Side-chain replacements in a nanobody directed at GlpE

The target was the thiosulfate sulfurtransferase GlpE from Gammaproteobacteria.

Target sequence: MKKFSTVTVTGMPELLAADDALLLDCRLLRDYREGHIENAMHAHDDLVESLIKKADKATPLVIYCYHGHSSEHLAELFGNFGFQNVYSVEGGYARWLESRPPA

Starting nanobody, numbered sequentially along the chain: QVQLVESGGGLVQAGGSLRLSCAASGITSNPIGKGWYRQAPGKERELVAGIIVRTEMTYYADSVKGRFTISRDNAKNTVYLQMNSLKPEDTAVYYCAASISFTLGQLYWGQGTQVTVSS

Modelled complex:
Amino acid sequence: MKKFSTVTVTGMPELLAADDALLLDCRLLRDYREGHIENAMHAHDDLVESLIKKADKATPLVIYCYHGHSSEHLAELFGNFGFQNVYSVEGGYARWLESRPPA
Amino acid sequence: QVQLVESGGGLVQAGGSLRLSCAASGITSNPIGKGWYRQAPGKERELVAGIIVRTEMTYYADSVKGRFTISRDNAKNTVYLQMNSLKPEDTAVYYCAASISFTLGQLYWGQGTQVTVSS
């Protein structure tokens, strides 16, 4: 049984409305620095370990990667450690970019 | 190059025990995470147990909690799976896995070792 749920780009704002919700970008650091979803934290190894060790397990975690595949692996890891509200973004950063209005 | 080599598989009667070992060399000698997966015929590969190297925090599939224990020997770059109270349902090829980084979620795999539990 999966230890996480999926969410669409259009479903993200409701999840992120919680004061303690975290948005995690698990793409490479270089790509994160070139552009990322507003308020996303880069899911580098130290952050992931710190969250697993210290964070409240009820903390909502919304995780995205390039296309929605690698984020499922990280989401599963958090779920294995008891996080109760873990979501992987379908389509990842690529889908989020497609959903943005033209400038 | 990544090399993970499993050992310790075999045939055992239900209720018995086996200890699997996984030795790592090359790039995976300094992984951030290590784990065990298994795949029974006609089924998808599934998580059995994992450990985060730096924190030594462990996690287990529900089906093996209380029966299996993951551990590691830092000096030998080896991870173990102690399997107790084995059931026929545990019959599978067991794969060692290692992760270098949580970013991108890439896992490196061994070739697998067969575990067969007879009734």

All structures and effects on binding described here were computed with a model, and none was measured.

The first mutant had histidine in place of Arg54 in CDR2 and lysine in place of Phe102 in CDR3. Arg54 had formed salt bridges with the target's Asp46 and Glu49, while Phe102 lay against its Asp45, Val48, Glu49 and Leu77. Predicted binding was greatly reduced, and the model found no reliable arrangement for the complex. Losing the salt bridges or putting a charge beside nonpolar residues could each have been responsible.

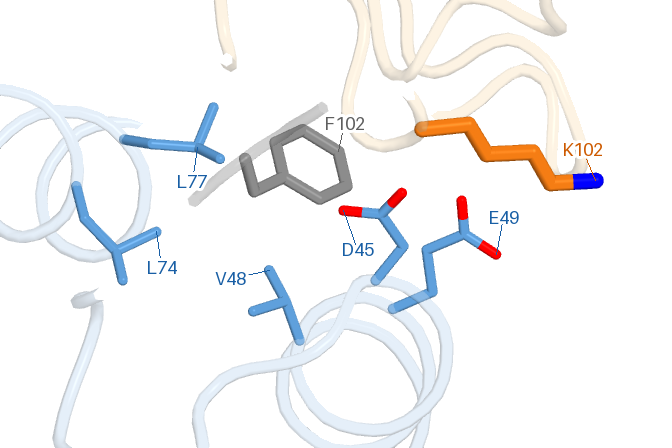
Lysine in place of Phe102, overlaid on the earlier pose near Asp45, Val48, Glu49, Leu74 and Leu77, with the old side chain gray, the new one orange and target residues blue. Each close-up shows one of several predicted models, with close polar atoms joined by dashes; the text goes by what most predictions agree on, which may be fewer bonds.

The next mutant combined lysine in place of Ile32, a CDR1 residue resting on the target's Asp45, with glycine in place of Thr55, which grazed its Glu49. By the model, it was less likely to bind. Lys32 still met Asp45 but formed no salt bridge, and Gly55 had no consistent partner. Either an unpaired charge or the missing side chain may have been costly.

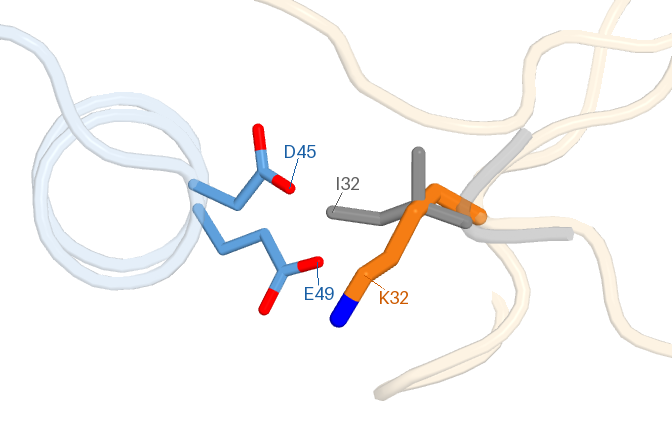
Lysine in place of Ile32, with the target's Asp45 and Glu49.

Isoleucine was then tested in place of Arg54, the partner of the target's Asp46 and Glu49. Predicted binding fell sharply, and the nanobody could not be placed with confidence. A nonpolar side chain presumably offered these carboxylates nothing to substitute for the arginine's interactions.

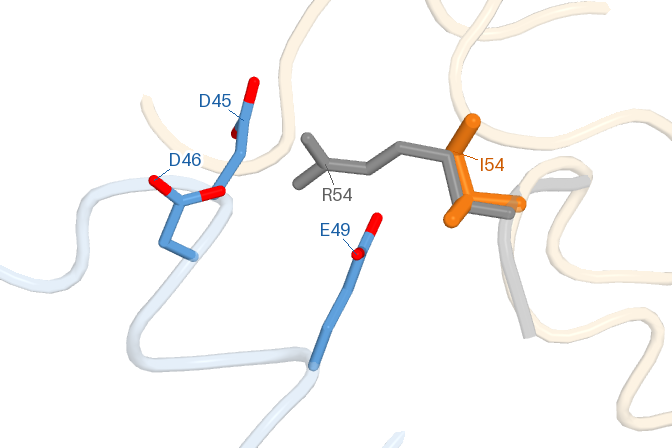
Isoleucine in place of Arg54, with the target's Asp45, Asp46 and Glu49.

Another mutant carried glycine in place of the nanobody's Ile52 and serine in place of Leu104. The isoleucine had touched the target's Glu49, Ile52 and Phe81. The leucine had touched its Leu28 and Tyr66, with backbone hydrogen bonds to Cys26 and Ser70. This mutant was far less likely to bind, by the model, and yielded no dependable pose. Both replacements removed nonpolar surface, a plausible cause, although their effects were not separated.

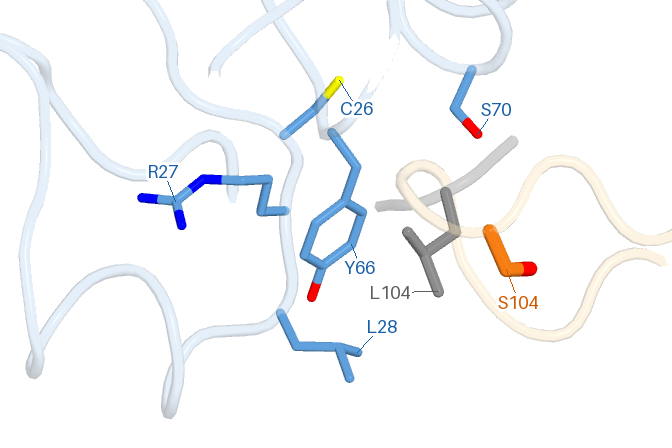
Serine in place of Leu104, with the target's Cys26, Arg27, Leu28, Tyr66 and Ser70.

Asparagine in place of Thr103 altered a CDR3 residue that leaned on the target's Arg27. Predicted binding was essentially unchanged. Asn103 touched Cys26 and hydrogen-bonded to the backbone of Arg27, while the nanobody's Leu104 lost its contacts with Cys26 and Tyr66. One small polar residue apparently served about as well as another.

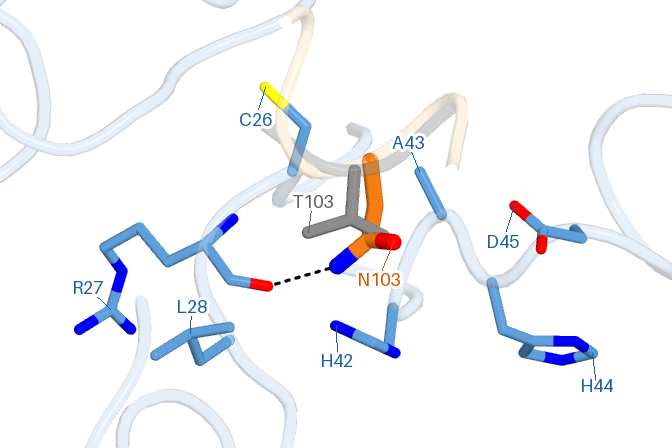
Asparagine in place of Thr103, with the target's Cys26 to Leu28 and His42 to Asp45.

Valine was put in place of Ser101, which had hydrogen-bonded to the target's Asp45. The result was a large reduction in predicted binding, with no trustworthy pose. Valine lacks the hydroxyl, but its branched bulk may also have disturbed the loop, so the hydrogen bond need not have been the explanation.

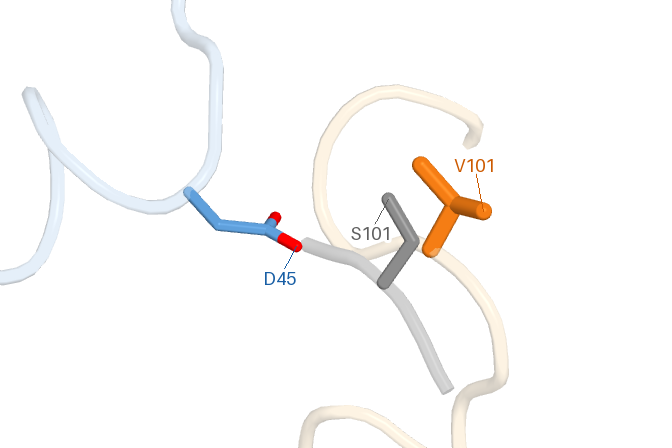
Valine in place of Ser101, with the target's Asp45.

Valine in place of Thr58 changed a CDR2 residue that only brushed the target's Phe81. Predicted binding stayed about the same. Val58 was equally peripheral, which probably explained the tolerance. The nanobody's Tyr59 lost contact with Leu77, and its Leu104 with Cys26 and Tyr66, suggesting that these contacts mattered little.

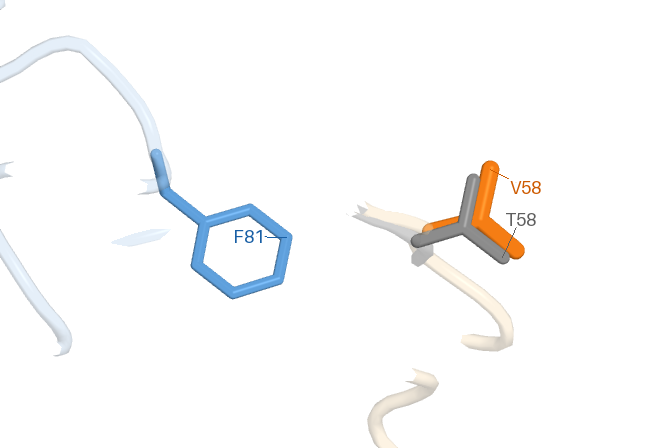
Valine in place of Thr58, with the target's Phe81.

The following mutant had leucine in place of both Ile52 and Phe102 of the nanobody. The former had touched the target's Glu49, Ile52 and Phe81, and the latter its Asp45, Val48, Glu49 and Leu77. Predicted binding was greatly improved, and this mutant succeeded the starting design as the running best. Leu102 kept the phenylalanine's contacts, including a backbone hydrogen bond to Asp45. Leu52 retained only Phe81, and Thr103 reached the target's His44. Leucine may have fitted the helical surface more comfortably, but the contacts did not explain so large a gain, and neither replacement was tested alone.

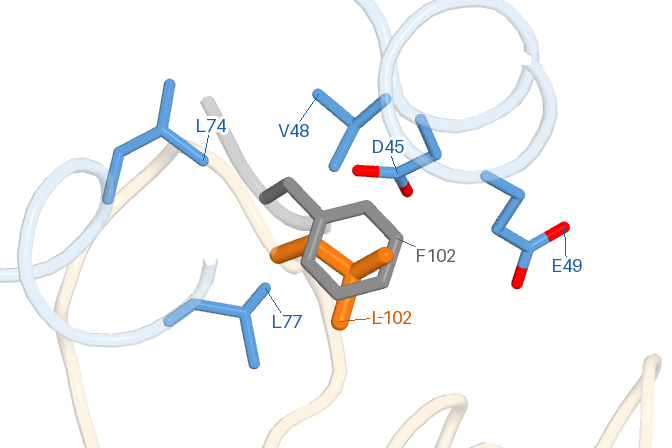
Leucine in place of Phe102, with the target's Asp45, Val48, Glu49, Leu74 and Leu77.

On this background, asparagine was tried in place of Arg54, which still bridged the target's Asp46 and Glu49. The model judged the mutant less likely to bind. Asn54 hydrogen-bonded to Glu49 but did not engage Asp46, so the short, neutral amide seemed to supply only part of what arginine had.

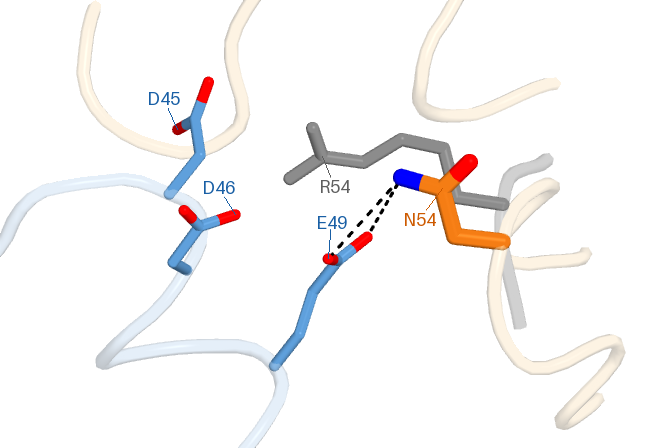
Asparagine in place of Arg54, with the target's Asp45, Asp46 and Glu49.

Histidine in place of Ile32, which lay on the target's Asp45, was paired with aspartate in place of Met57, a CDR2 residue touching its Ile52, Lys53 and Phe81. Predicted binding was reduced. His32 gained hydrogen bonds to Asp45 and Glu49, and Asp57 kept Ile52 and Phe81 but not Lys53. The new bonds may not have repaid the cost of shielding polar groups from water, although the responsible replacement was not identified.

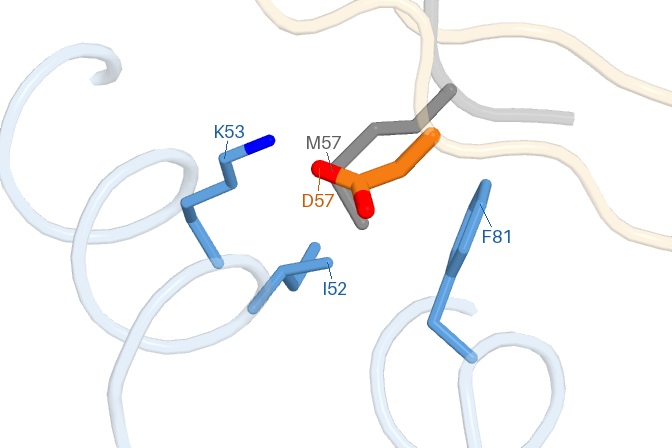
Aspartate in place of Met57, with the target's Ile52, Lys53 and Phe81.

Tyrosine in place of Arg54 set an aromatic ring where the salt bridges to the target's Asp46 and Glu49 had been. By the model, binding became much less likely. Tyr54 made only glancing contact with Glu49, and its uncharged ring appeared poorly suited to the acidic pair.

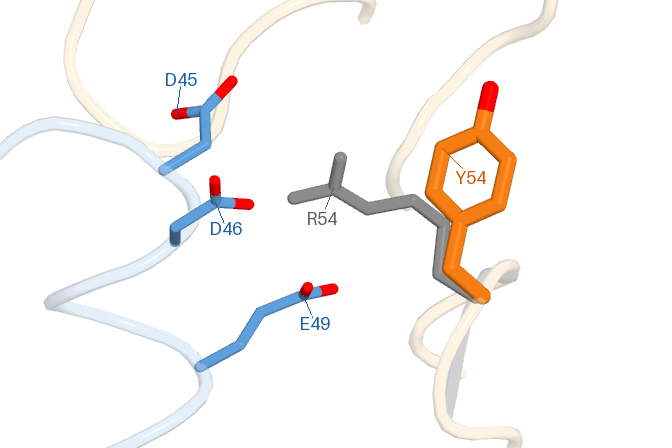
Tyrosine in place of Arg54, with the target's Asp45, Asp46 and Glu49.

Lysine in place of Arg54 preserved the positive charge facing the target's Asp46 and Glu49. Predicted binding was greatly reduced. Lys54 formed a salt bridge with Asp46 but merely rested against Glu49. Charge alone therefore seemed insufficient, and arginine's broad guanidinium group was probably needed to engage both carboxylates. The contacts did not explain why lysine fared worse than asparagine.

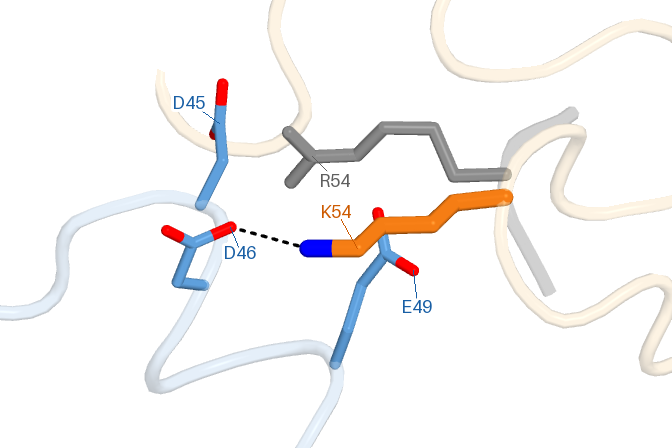
Lysine in place of Arg54, with the target's Asp45, Asp46 and Glu49.

Isoleucine was next introduced in place of Thr55, which in the running best lay against the target's Glu49. This mutant was more likely to bind, by the model, and became the running best. Ile55 kept Glu49 and extended to the target's Ile52 and Lys53, while the nanobody's Leu52 also reached that isoleucine. The larger nonpolar side chain probably covered more of the helix, including the hydrocarbon stems of its charged residues.

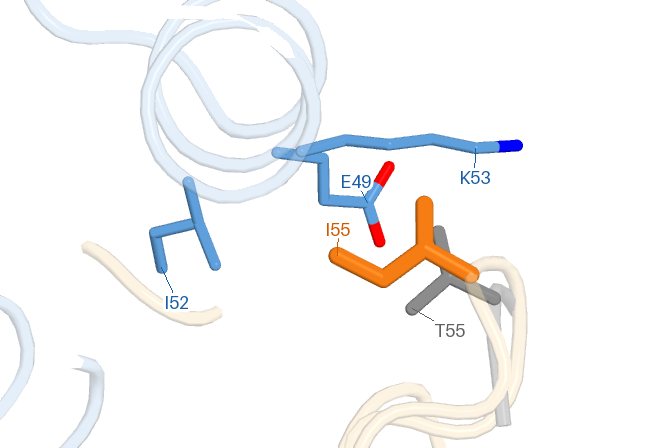
Isoleucine in place of Thr55, with the target's Glu49, Ile52 and Lys53.

Arginine in place of Tyr59 exchanged a CDR2 ring that sat against the target's Asn80 and Phe81. Predicted binding declined. Arg59 touched both residues and added a hydrogen bond to the backbone of Asn80. A flexible, charged chain was perhaps a poorer neighbor for Phe81 than an aromatic ring.

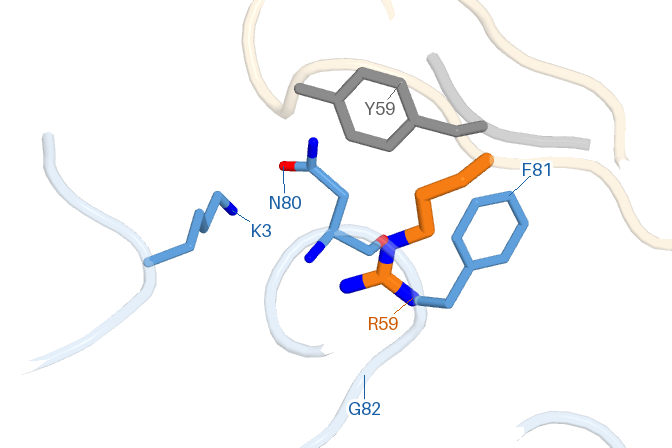
Arginine in place of Tyr59, with the target's Lys3, Asn80, Phe81 and Gly82.

One mutant combined valine in place of both Ile32 and Leu52, glutamate in place of Met57, and leucine in place of Thr103. On the target, Ile32 had touched Asp45 and Glu49, Leu52 and Met57 had shared Ile52 and Phe81, and Thr103 had touched Leu74 and bonded through its backbone to Asp45. A large reduction in predicted binding followed. Val32 scarcely reached its partners, Val52 exchanged the target's Ile52 for Glu49, Glu57 kept the methionine's contacts, and Leu103 traded Leu74 for Cys26 and Ala43. The shorter valines may have loosened the fit, but no single cause was established.

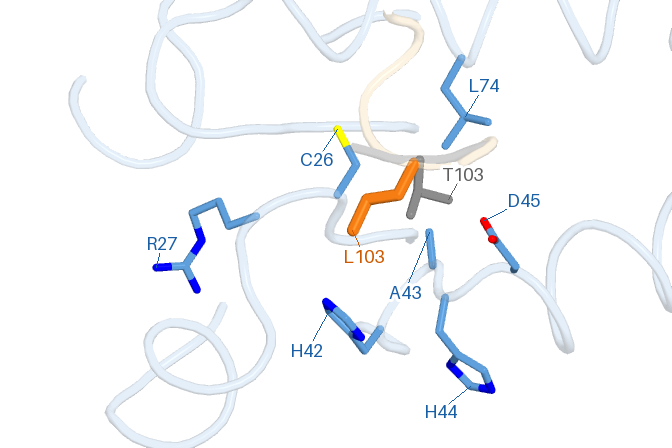
Leucine in place of Thr103, with the target's Cys26, Arg27, His42 to Asp45 and Leu74.

Glutamate in place of Met57, the neighbor of the target's Ile52 and Phe81, was then examined alone. Predicted binding hardly changed. Glu57 kept both contacts, presumably through its hydrocarbon portion, which suggested that the preceding loss arose from the other replacements.

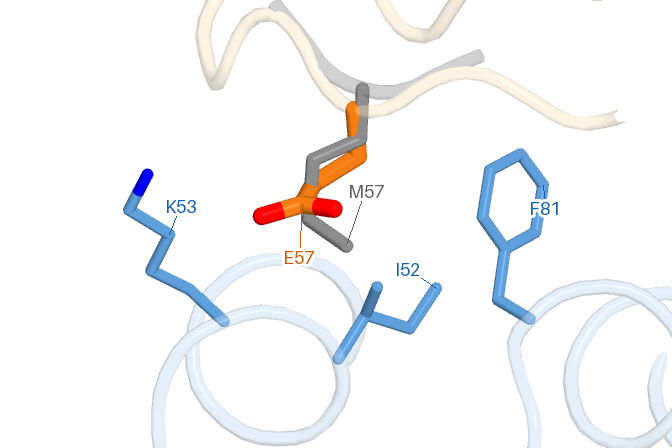
Glutamate in place of Met57, with the target's Ile52, Lys53 and Phe81.

Glutamate in place of Met57 was also combined with tyrosine in place of Ile100, isoleucine in place of Thr103 and proline in place of Gly105. Met57 had touched the target's Ile52 and Phe81, Ile100 had skimmed Asp45, Thr103 had met Asp45 and Leu74, and Gly105 had no regular partner. Predicted binding was improved, and the running best took on all four replacements. Ile103 nestled among Cys26, Ala43, His44 and Leu74, and Pro105 met His73. Glu57 and Tyr100 kept their predecessors' contacts, while Ser101 lost its hydrogen bond to Asp45. Fuller packing and a stiffer CDR3 were plausible reasons, though neither was isolated.

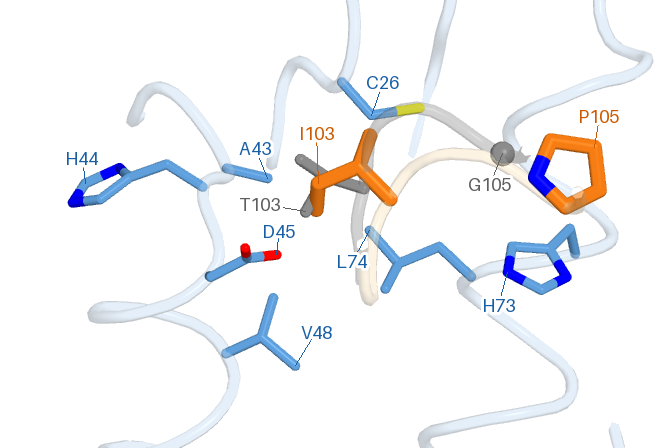
Isoleucine in place of Thr103 and proline in place of Gly105, with the target's Cys26, Ala43 to Asp45, Val48, His73 and Leu74.

A further mutant had glutamate in place of Leu102, which lay on the target's Asp45, Val48, Glu49 and Leu77, and methionine in place of Ile103, which touched its Cys26, Ala43, His44 and Leu74. The model found it far less likely to bind. The nanobody shifted, Glu102 sat close to the like-charged Asp45, and Met103 had no lasting contact. Repulsion and lost packing probably both contributed.

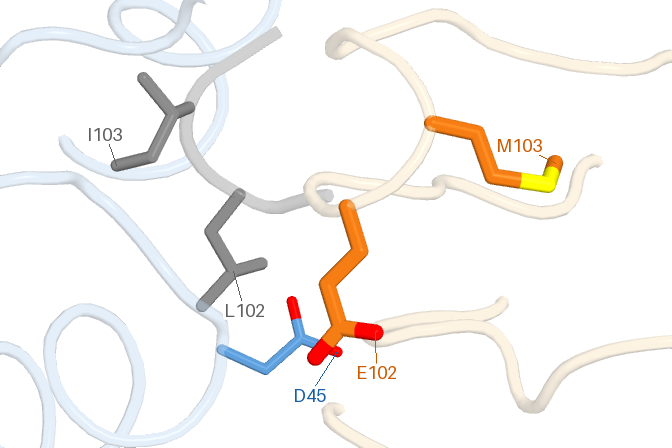
Glutamate in place of Leu102 and methionine in place of Ile103, with the earlier nanobody overlaid on the new pose near the target's Asp45.

Serine in place of Leu102, again at the target's Asp45, Val48, Glu49 and Leu77, was tested with tyrosine in place of Pro105, which touched its His73. Predicted binding dropped steeply. Ser102 hydrogen-bonded to Ala43 and Asp45 but no longer reached Glu49 or Leu77, while Tyr105 spread across His73, Leu74 and Leu77. These additions apparently failed to compensate for losing the leucine's bulk, the proline's rigidity, or both.

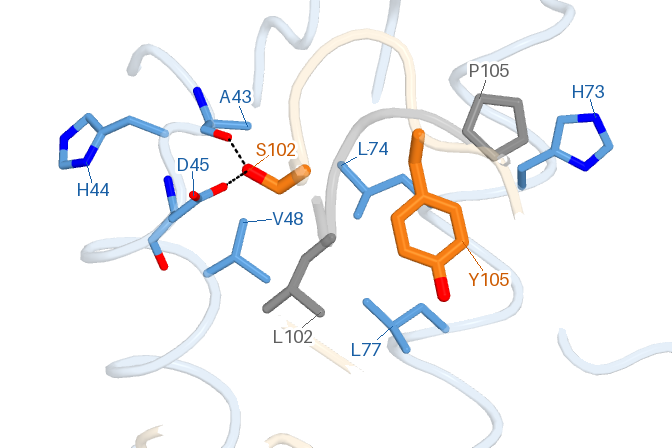
Serine in place of Leu102 and tyrosine in place of Pro105, with the target's Ala43 to Asp45, Val48, His73, Leu74 and Leu77.

The best design overall carried Leu52, Ile55, Glu57, Tyr100, Leu102, Ile103 and Pro105. By the model, it was far more likely to bind than the starting nanobody, and its interface was predicted with confidence.

Final sequence: QVQLVESGGGLVQAGGSLRLSCAASGITSNPIGKGWYRQAPGKERELVAGILVRIEETYYADSVKGRFTISRDNAKNTVYLQMNSLKPEDTAVYYCAASYSLILPQLYWGQGTQVTVSS

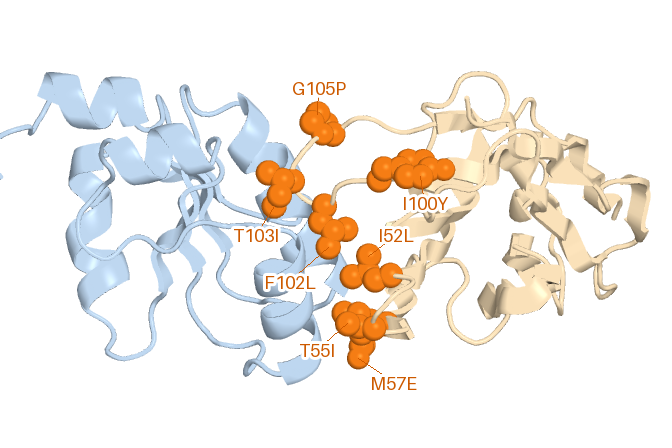
The final complex, with the target pale blue, the nanobody pale orange and side chains differing from the start as orange spheres.

Against GlpE, the predictions favored one specific charged anchor surrounded by nonpolar packing. The anchor was arginine at nanobody position 54, paired with the target's Asp46 and Glu49, and no substitute matched it. In CDR2, the model also preferred isoleucine at 55 along the target's Glu49, Ile52 and Lys53, and tyrosine at 59 beside its Phe81, while positions 57 and 58 tolerated some change. Leucine at 52 against Phe81, leucine at 102 over Val48 and Leu77, isoleucine at 103 beside Leu74 and proline at 105 by His73 were favored, although only in combinations. The predictions also supported keeping Ile32 and Ser101 near the target's Asp45. They argued against charged or small polar residues at 102, shorter side chains at 52, and giving up nonpolar contact merely to add a hydrogen bond.